Minibinder substitutions against a Campylobacterales helix-turn-helix protein

A phenylalanine flanked by leucine, isoleucine and proline side chains marked the site on the target, a helix-turn-helix domain-containing protein from Campylobacterales. Every structure and outcome here came from computational prediction, and none was measured in a lab.

Target sequence: MAKLIDMSESSLYQNFKTITSMSPIQFQKKIRLEEAKLMLLNQNIEASEVAFAVGYESPSQFSREYSRMFGMSPKAHAEFLKKEIA

Starting minibinder, 91 residues: MTEADRAFDRASPAMRKAILKLFVEVLSPGPGRPYPRLARLFIREMSRIAPRAFRENLPDFLEAIEEADFSPETKRRYKRIAREYARRLAQ

Predicted starting complex, target first:
């Protein structure tokens, strides 16, 4: 275990970050939250349902991470984006 | 060629395979909880970031999916999606 961490795991994660500009966890989170944004633009979809659909176990954790990434709560952001498209 | 393609090309063959396995691990965000509806988006993003590397290394990516701890149905779905995006890049 420890030997693999010394050489391959550290180098592996650095290579992944060089290729993608982010860690594996950040990459996952980005894709989840971008999909969540698209789902919220659908009419009549609740933020809690979106949270579970993109893999969060807690709607409140989803809301916090969404707001950190986009600067607005999921509901507020969906309202804002719908007005800009209309 | 993207910068991601260049970075991938500088990696050793063994490191390239490890990177592809790590991309496959991204498809499973936690133990026993794959995200099948998101797999298309993850694979699309992988193909967008490093399009040449994705297309040229498709066989190794498919092998990484086959070796992963997914159900047979999930493996078939993810491989089908990967092949689809590789075909789009060839057009």
């Amino acid at each position: 275990m420890a030997k693999l961490i010394d050489m391959s795991e550290s180098s592996l994660y650095q290579n992944f970050k060089t290729i993608t500009s982010m860690s594996p966890i950040q990459f996952q989170k980005k894709i989840r939250l971008e999909e969540a944004k698209l789902m919220l633009l659908n009419q009549n979809i609740e933020a809690s349902e979106v949270a579970f659909a993109v893999g969060y176990e807690s709607p409140s954790q989803f809301s916090r991470e969404y707001s950190r990434m986009f600067g607005m709560s999921p509901k507020a952001h969906a309202e804002f984006l719908k007005k800009e498209i209309a | 060629m993207t910068e991601a393609d260049r970075a991938f090309d500088r990696a050793s063959p063994a490191m390239r395979k490890a990177i592809l396995k790590l991309f496959v691990e991204v498809l499973s965000p936690g133990p026993g909880r794959p995200y099948p509806r998101l797999a298309r988006l993850f694979i699309r993003e992988m193909s967008r970031i490093a399009p040449r590397a994705f297309r040229e290394n498709l066989p190794d990516f498919l092998e990484a999916i086959e070796e992963a701890d997914f159900s047979p149905e999930t493996k078939r779905r993810y491989k089908r999606i990967a092949r689809e995006y590789a075909r789009r890049l060839a057009q």

Each trial altered the best design so far. Residues belong to the binder unless called the target's.

Trial 1 was Ile19Val+Phe42Val. Ile19, in helix 2, had touched target Leu12, Asn15 and Ile19, and Phe42, in helix 3, target Gln28 and Ile31. With this pair, predicted affinity rose, and both were kept. The valines gave up target Asn15 and Gln28 but held the hydrophobic partners, while the Ser28 backbone hydrogen-bonded to target Gln28. Smaller side chains may have let the helices settle better.

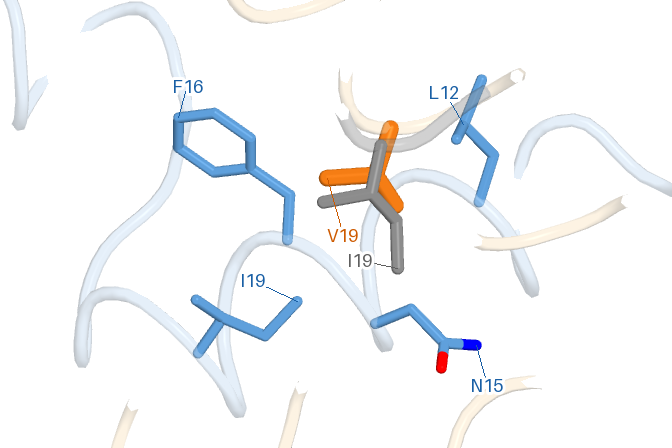
Ile19Val beside target Leu12, Asn15, Phe16 and Ile19, with the old side chain gray, the new one orange and target residues blue. Only one of the repeated predictions is pictured each time, with dashes for its possible hydrogen bonds; the discussion ignores those that don't recur across predictions.

Trial 2 tested Leu22Val+Leu41Phe. Leu22, in helix 2, had rested against target Leu12, Tyr13, Phe16 and Pro24, and Leu41, in helix 3, against target Ile31 and Glu35. The computed verdict was a large loss. Val22 fell short of target Tyr13 and Phe41 left target Ile31, suggesting that shape mattered as well as hydrophobicity.

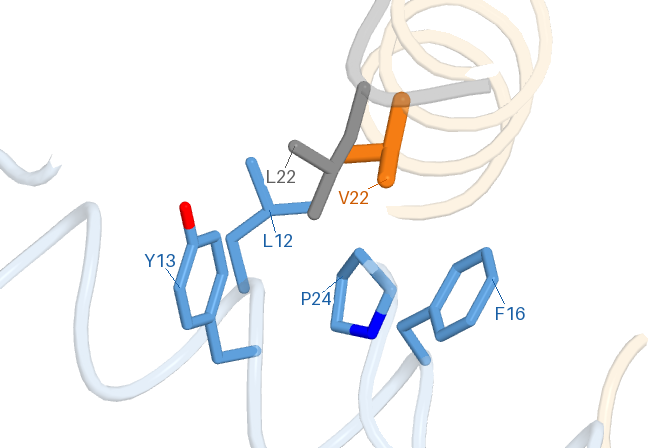
Leu22Val beside target Leu12, Tyr13, Phe16 and Pro24.

Trial 3 put Ala14Pro+Val26Thr into helix 2. Ala14 had grazed target Met7; Val26 had touched target Pro24 and Gln28, with a backbone hydrogen bond to the latter. The target was predicted to find this a tighter partner, and both were carried forward. Thr26 kept that bond and reached target Phe27, while Pro14 still only grazed. The new packing, or proline steadying the helix's start, could have helped.

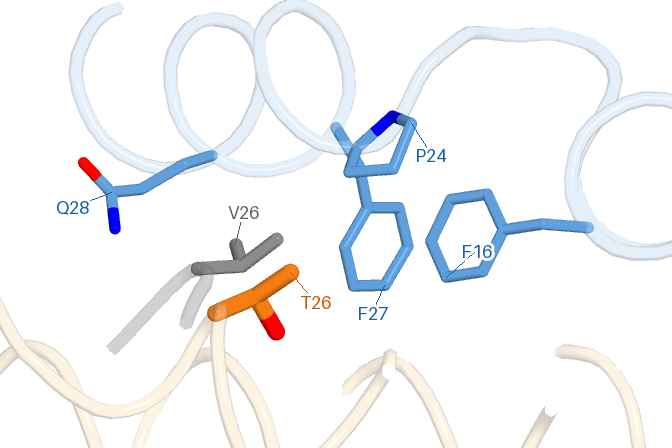
Val26Thr beside target Phe16, Pro24, Phe27 and Gln28.

Trial 4, Ala53Phe+Gln91Arg, changed helix 4 and the chain's end, where neither residue had lasting target contact. Expected affinity fell sharply. The new residues also stayed clear, yet loop residue Arg33 lost target Phe52, Gly55 and Glu57. Local contacts did not explain this.

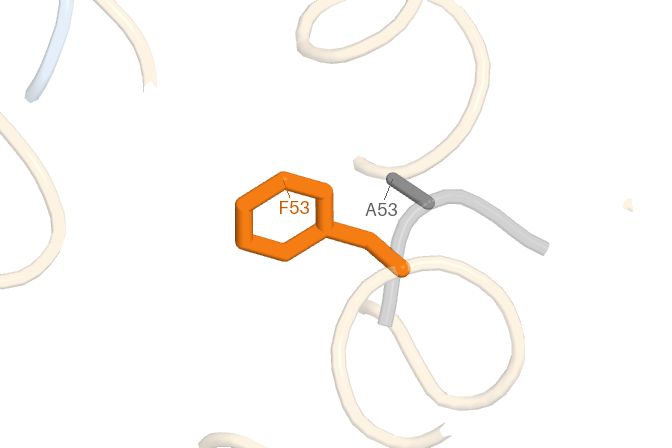
Ala53Phe, with no target residue near enough to draw.

Trial 5 was Met1Pro+Ala4Gly+Arg10Glu, in and just before helix 1. Only Ala4 had a steady partner, target Ile19. The prediction was a heavy loss. Gly4 scarcely reached that isoleucine, although Ile49 now did. The reversed charge or a less stable helix might have been responsible, but the contacts left the cause unclear.

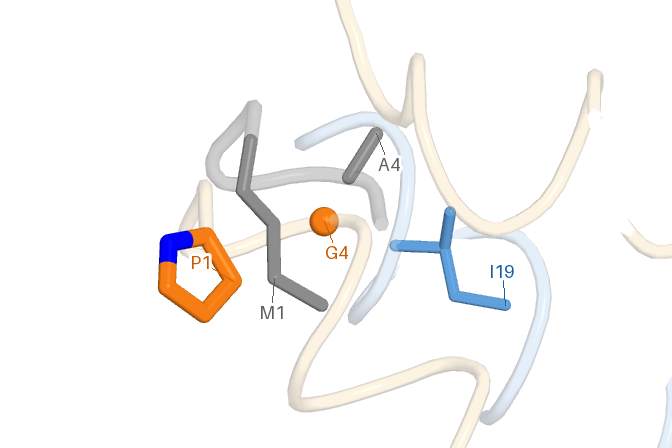
Ala4Gly and Met1Pro with target Ile19.

Trial 6 combined Phe8Ile+Met15Tyr+Arg33Met. Phe8 had touched target Ile19; Met15, in helix 2, target Met7, Ser11, Leu12 and Asn15; and Arg33 target Phe52, Gly55 and Glu57. The result was modelled as a much looser partner. Ile8 kept its contact, but Tyr15 lost target Met7 and Ser11, and Met33 disengaged. A rigid ring perhaps followed the surface less well than flexible methionine.

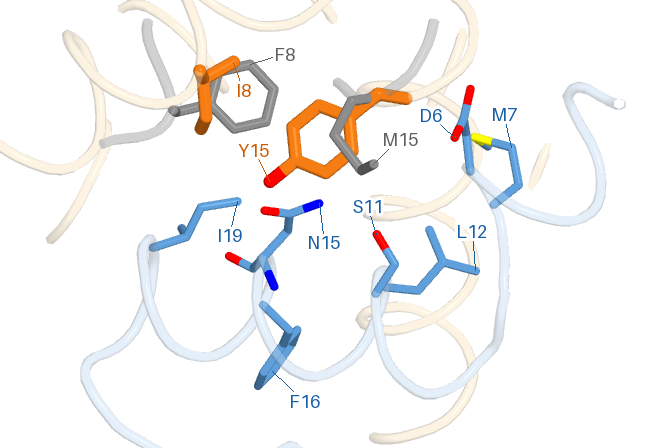
Met15Tyr and Phe8Ile with target Met7, Ser11, Leu12, Asn15 and Ile19.

Trial 7 was Ala4Gly+Leu27Met+Met46Gln. Ala4 had leaned on target Ile19, Leu27 had no steady partner, and Met46 had brushed target Phe27. Predicted affinity rose, and all three were kept. The new residues made little or no contact, but Tyr35 hydrogen-bonded to target Glu35 and the Ser28 backbone to target Arg32, while Thr26 lost its bond. The benefit was probably indirect, and Gly4 was evidently tolerable in this combination.

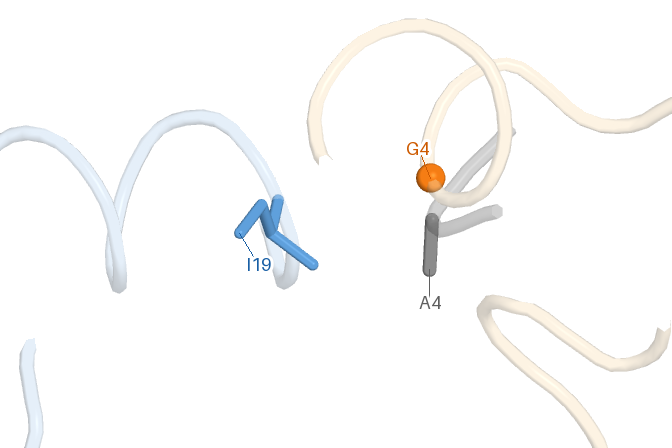
Ala4Gly beside target Ile19.

Trial 8 tested Gly4Ala+Met15Asp+Leu41Arg. Gly4 had skimmed target Ile19, Met15 had covered the patch around target Leu12, and Leu41 had met target Ile31 and Glu35. The computed verdict was a loss. Ala4 restored packing and Arg41 formed salt bridges with target Glu34 and Glu35, but Asp15 made only a hydrogen bond to target Asn15. Losing methionine's packing may have outweighed the added charge pairs.

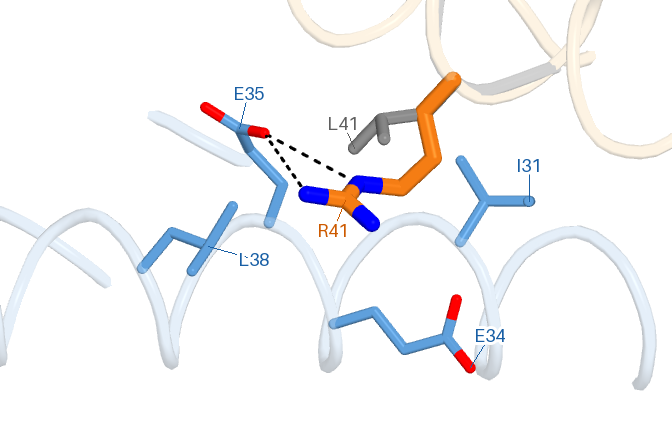
Leu41Arg beside target Ile31, Glu34 and Glu35.

Trial 9 was Ala18Val+Leu41Ile. Ala18 had sat against target Leu12, and Leu41 against target Ile31 and Glu35. The target was expected to find this a far looser partner. Both positions kept their neighbors and Val18 added target Leu4, but Leu22 left target Pro24 and Tyr35 left target Glu35. Branching close to the backbone may have disturbed the helices' fit.

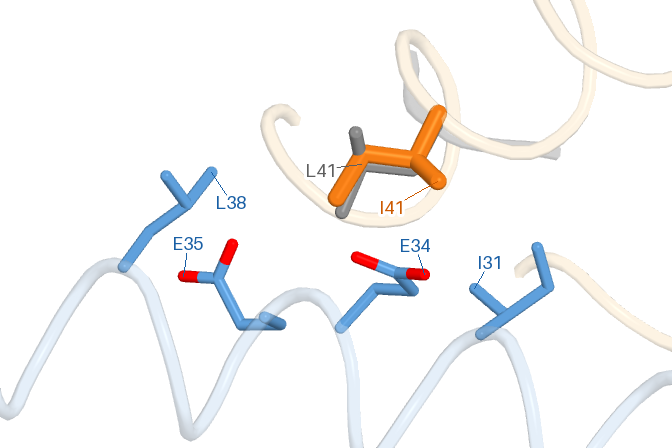
Leu41Ile beside target Ile31, Glu34 and Glu35.

Trial 10 introduced Phe23Tyr+Tyr35Ala. Phe23, in helix 2, had contacted target Phe16, Thr20 and Phe27, and loop residue Tyr35 had bonded to target Glu35. Modelled affinity fell. Tyr23 kept the same partners, whereas Ala35 had none. The missing tyrosine contact was a plausible cause, though burying a hydroxyl at position 23 could also have cost something.

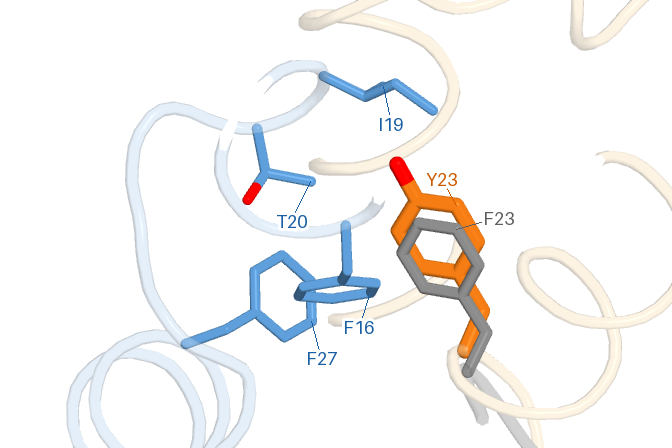
Phe23Tyr beside target Phe16, Ile19, Thr20 and Phe27.

Trial 11 was Pro29Thr+Leu41Asn. Loop residue Pro29 had touched target Val54, and Leu41 target Ile31 and Glu35. The prediction came out as a loss. The Thr29 backbone hydrogen-bonded to target Arg32 and Asn41 to target Glu35, but these bonds perhaps failed to repay the lost loop rigidity and nonpolar surface.

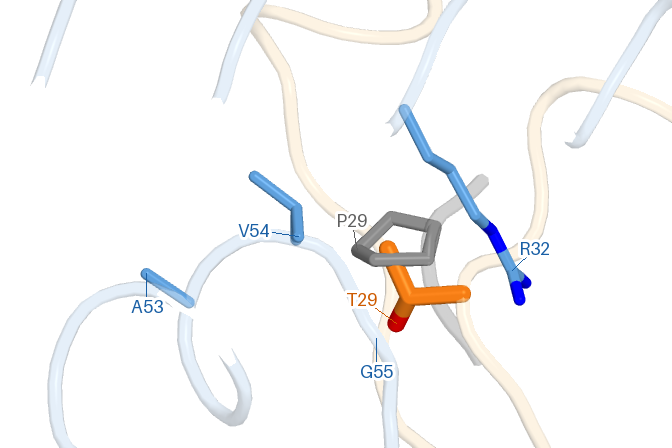
Pro29Thr beside target Arg32, Ala53, Val54 and Gly55.

Trial 12 combined Phe8Met+Arg37Lys+Leu38His. Phe8 had met target Ile19; in helix 3, Arg37 had paired with target Glu35, and Leu38 had lain against target Ile31, Arg32 and Glu35. This made a looser predicted partner. Met8 kept its contact and Lys37 the salt bridge, but His38 touched only target Gln28 and Ile31, and Ser28 and Tyr35 lost their hydrogen bonds. Polar histidine may have fitted poorly beside the loop.

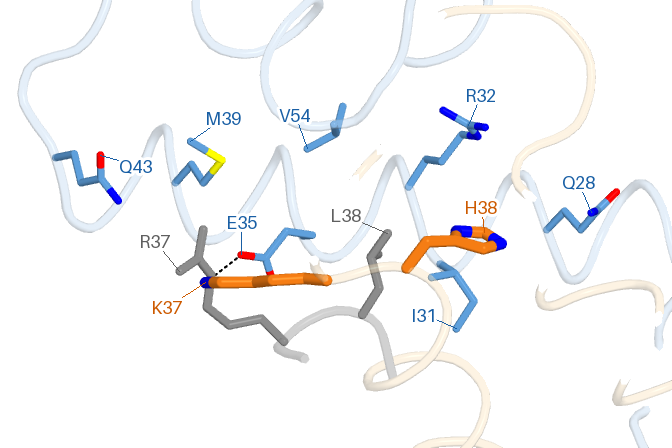
Leu38His and Arg37Lys with target Gln28, Ile31, Arg32 and Glu35.

Trial 13 was Met15Asn+Leu38Thr, replacing side chains that had covered the patches around target Leu12 and Ile31, respectively. Computed affinity dropped steeply. Asn15 touched only target Asn15, and Thr38 traded packing for a hydrogen bond to target Glu35. Both were probably too short and polar to cover those surfaces.

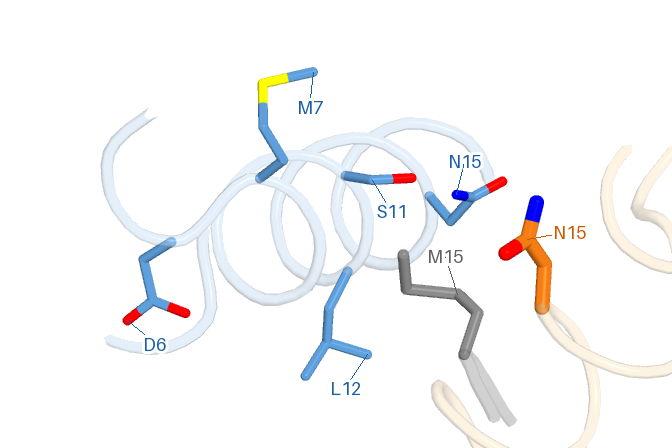
Met15Asn beside target Met7, Ser11, Leu12 and Asn15.

Trial 14 tested Met15Gln+Val42Phe. Met15 had stretched from target Met7 to target Asn15, and Val42 had touched target Phe27 and Ile31. The modelled verdict was a large loss. Gln15 merely brushed target Ser11 and Asn15. Phe42 added target Gln28, but the Ser28 and Tyr35 hydrogen bonds disappeared. Polarity at 15, bulk at 42 or both may have hurt.

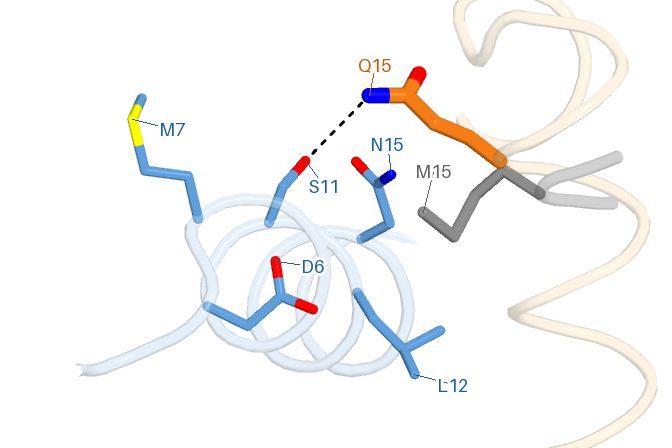
Met15Gln beside target Met7, Ser11, Leu12 and Asn15.

Trial 15 put Leu38Val+Val42Met+Ile49Thr into helix 3. Leu38 and Val42 had flanked target Ile31, and Ile49 had touched target Ile19 and Thr20. The target was predicted to find this a much looser partner. Met42 added target Gln28, but Val38 met only target Val54 and Thr49 lost target Ile19. Thinner hydrophobic cover along the helix was a likely reason.

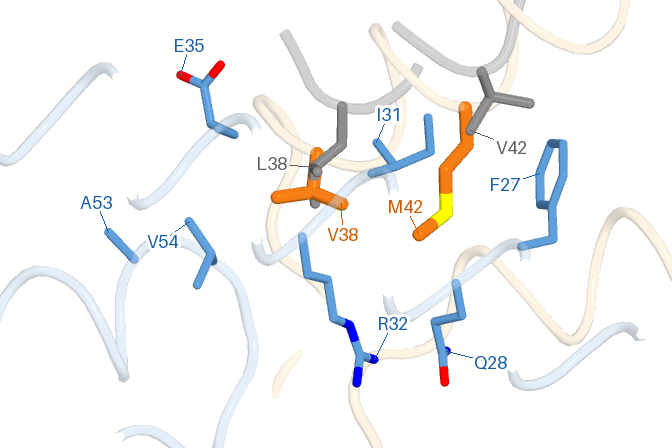
Leu38Val and Val42Met with target Phe27, Gln28, Ile31 and Val54.

Trial 16 was Leu41Gly+Val42Asp, where the old residues had together covered target Phe27, Ile31 and Glu35. Expected affinity fell greatly. Neither replacement held a contact, and the binder shifted on the target. Glycine probably weakened the helix, while aspartate brought charge to a nonpolar patch.

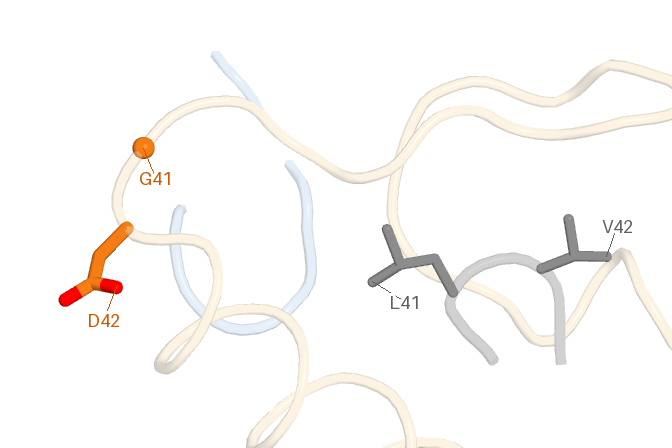
Val42Asp and Leu41Gly, with the old binder laid onto the new pose and no target residue near enough to draw.

The best design overall came from trial 7 and carried Ala4Gly+Ala14Pro+Ile19Val+Val26Thr+Leu27Met+Phe42Val+Met46Gln. It was predicted to be far better than the start, with a confidently modelled interface.

Final sequence: MTEGDRAFDRASPPMRKAVLKLFVETMSPGPGRPYPRLARLVIREQSRIAPRAFRENLPDFLEAIEEADFSPETKRRYKRIAREYARRLAQ

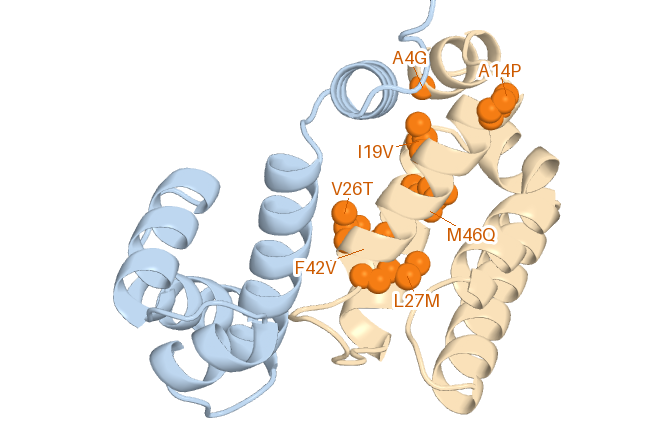
The final complex, with the target pale blue, the binder pale orange and side chains that differ from the start as orange spheres.

The predictions favored a closely fitted hydrophobic face. In helix 2, flexible Met15, Leu22 and aromatic Phe23 covered the surface around target Leu12 and Phe16, alongside compact Val19 and Thr26. In helix 3, Leu38, Leu41 and small Val42 surrounded target Ile31, and Ile49 met target Ile19. At the charged rim, Tyr35 and Arg37 engaged target Glu35, Arg44 target Glu34, and Glu45 target Lys30.

Designs fared worse in prediction with polar or aromatic residues at 15, any tested replacement of the leucines at 22, 38 or 41, or bulk or charge at 42, even when new hydrogen bonds or salt bridges appeared. Because substitutions always came in groups, these preferences for individual positions remained inferences.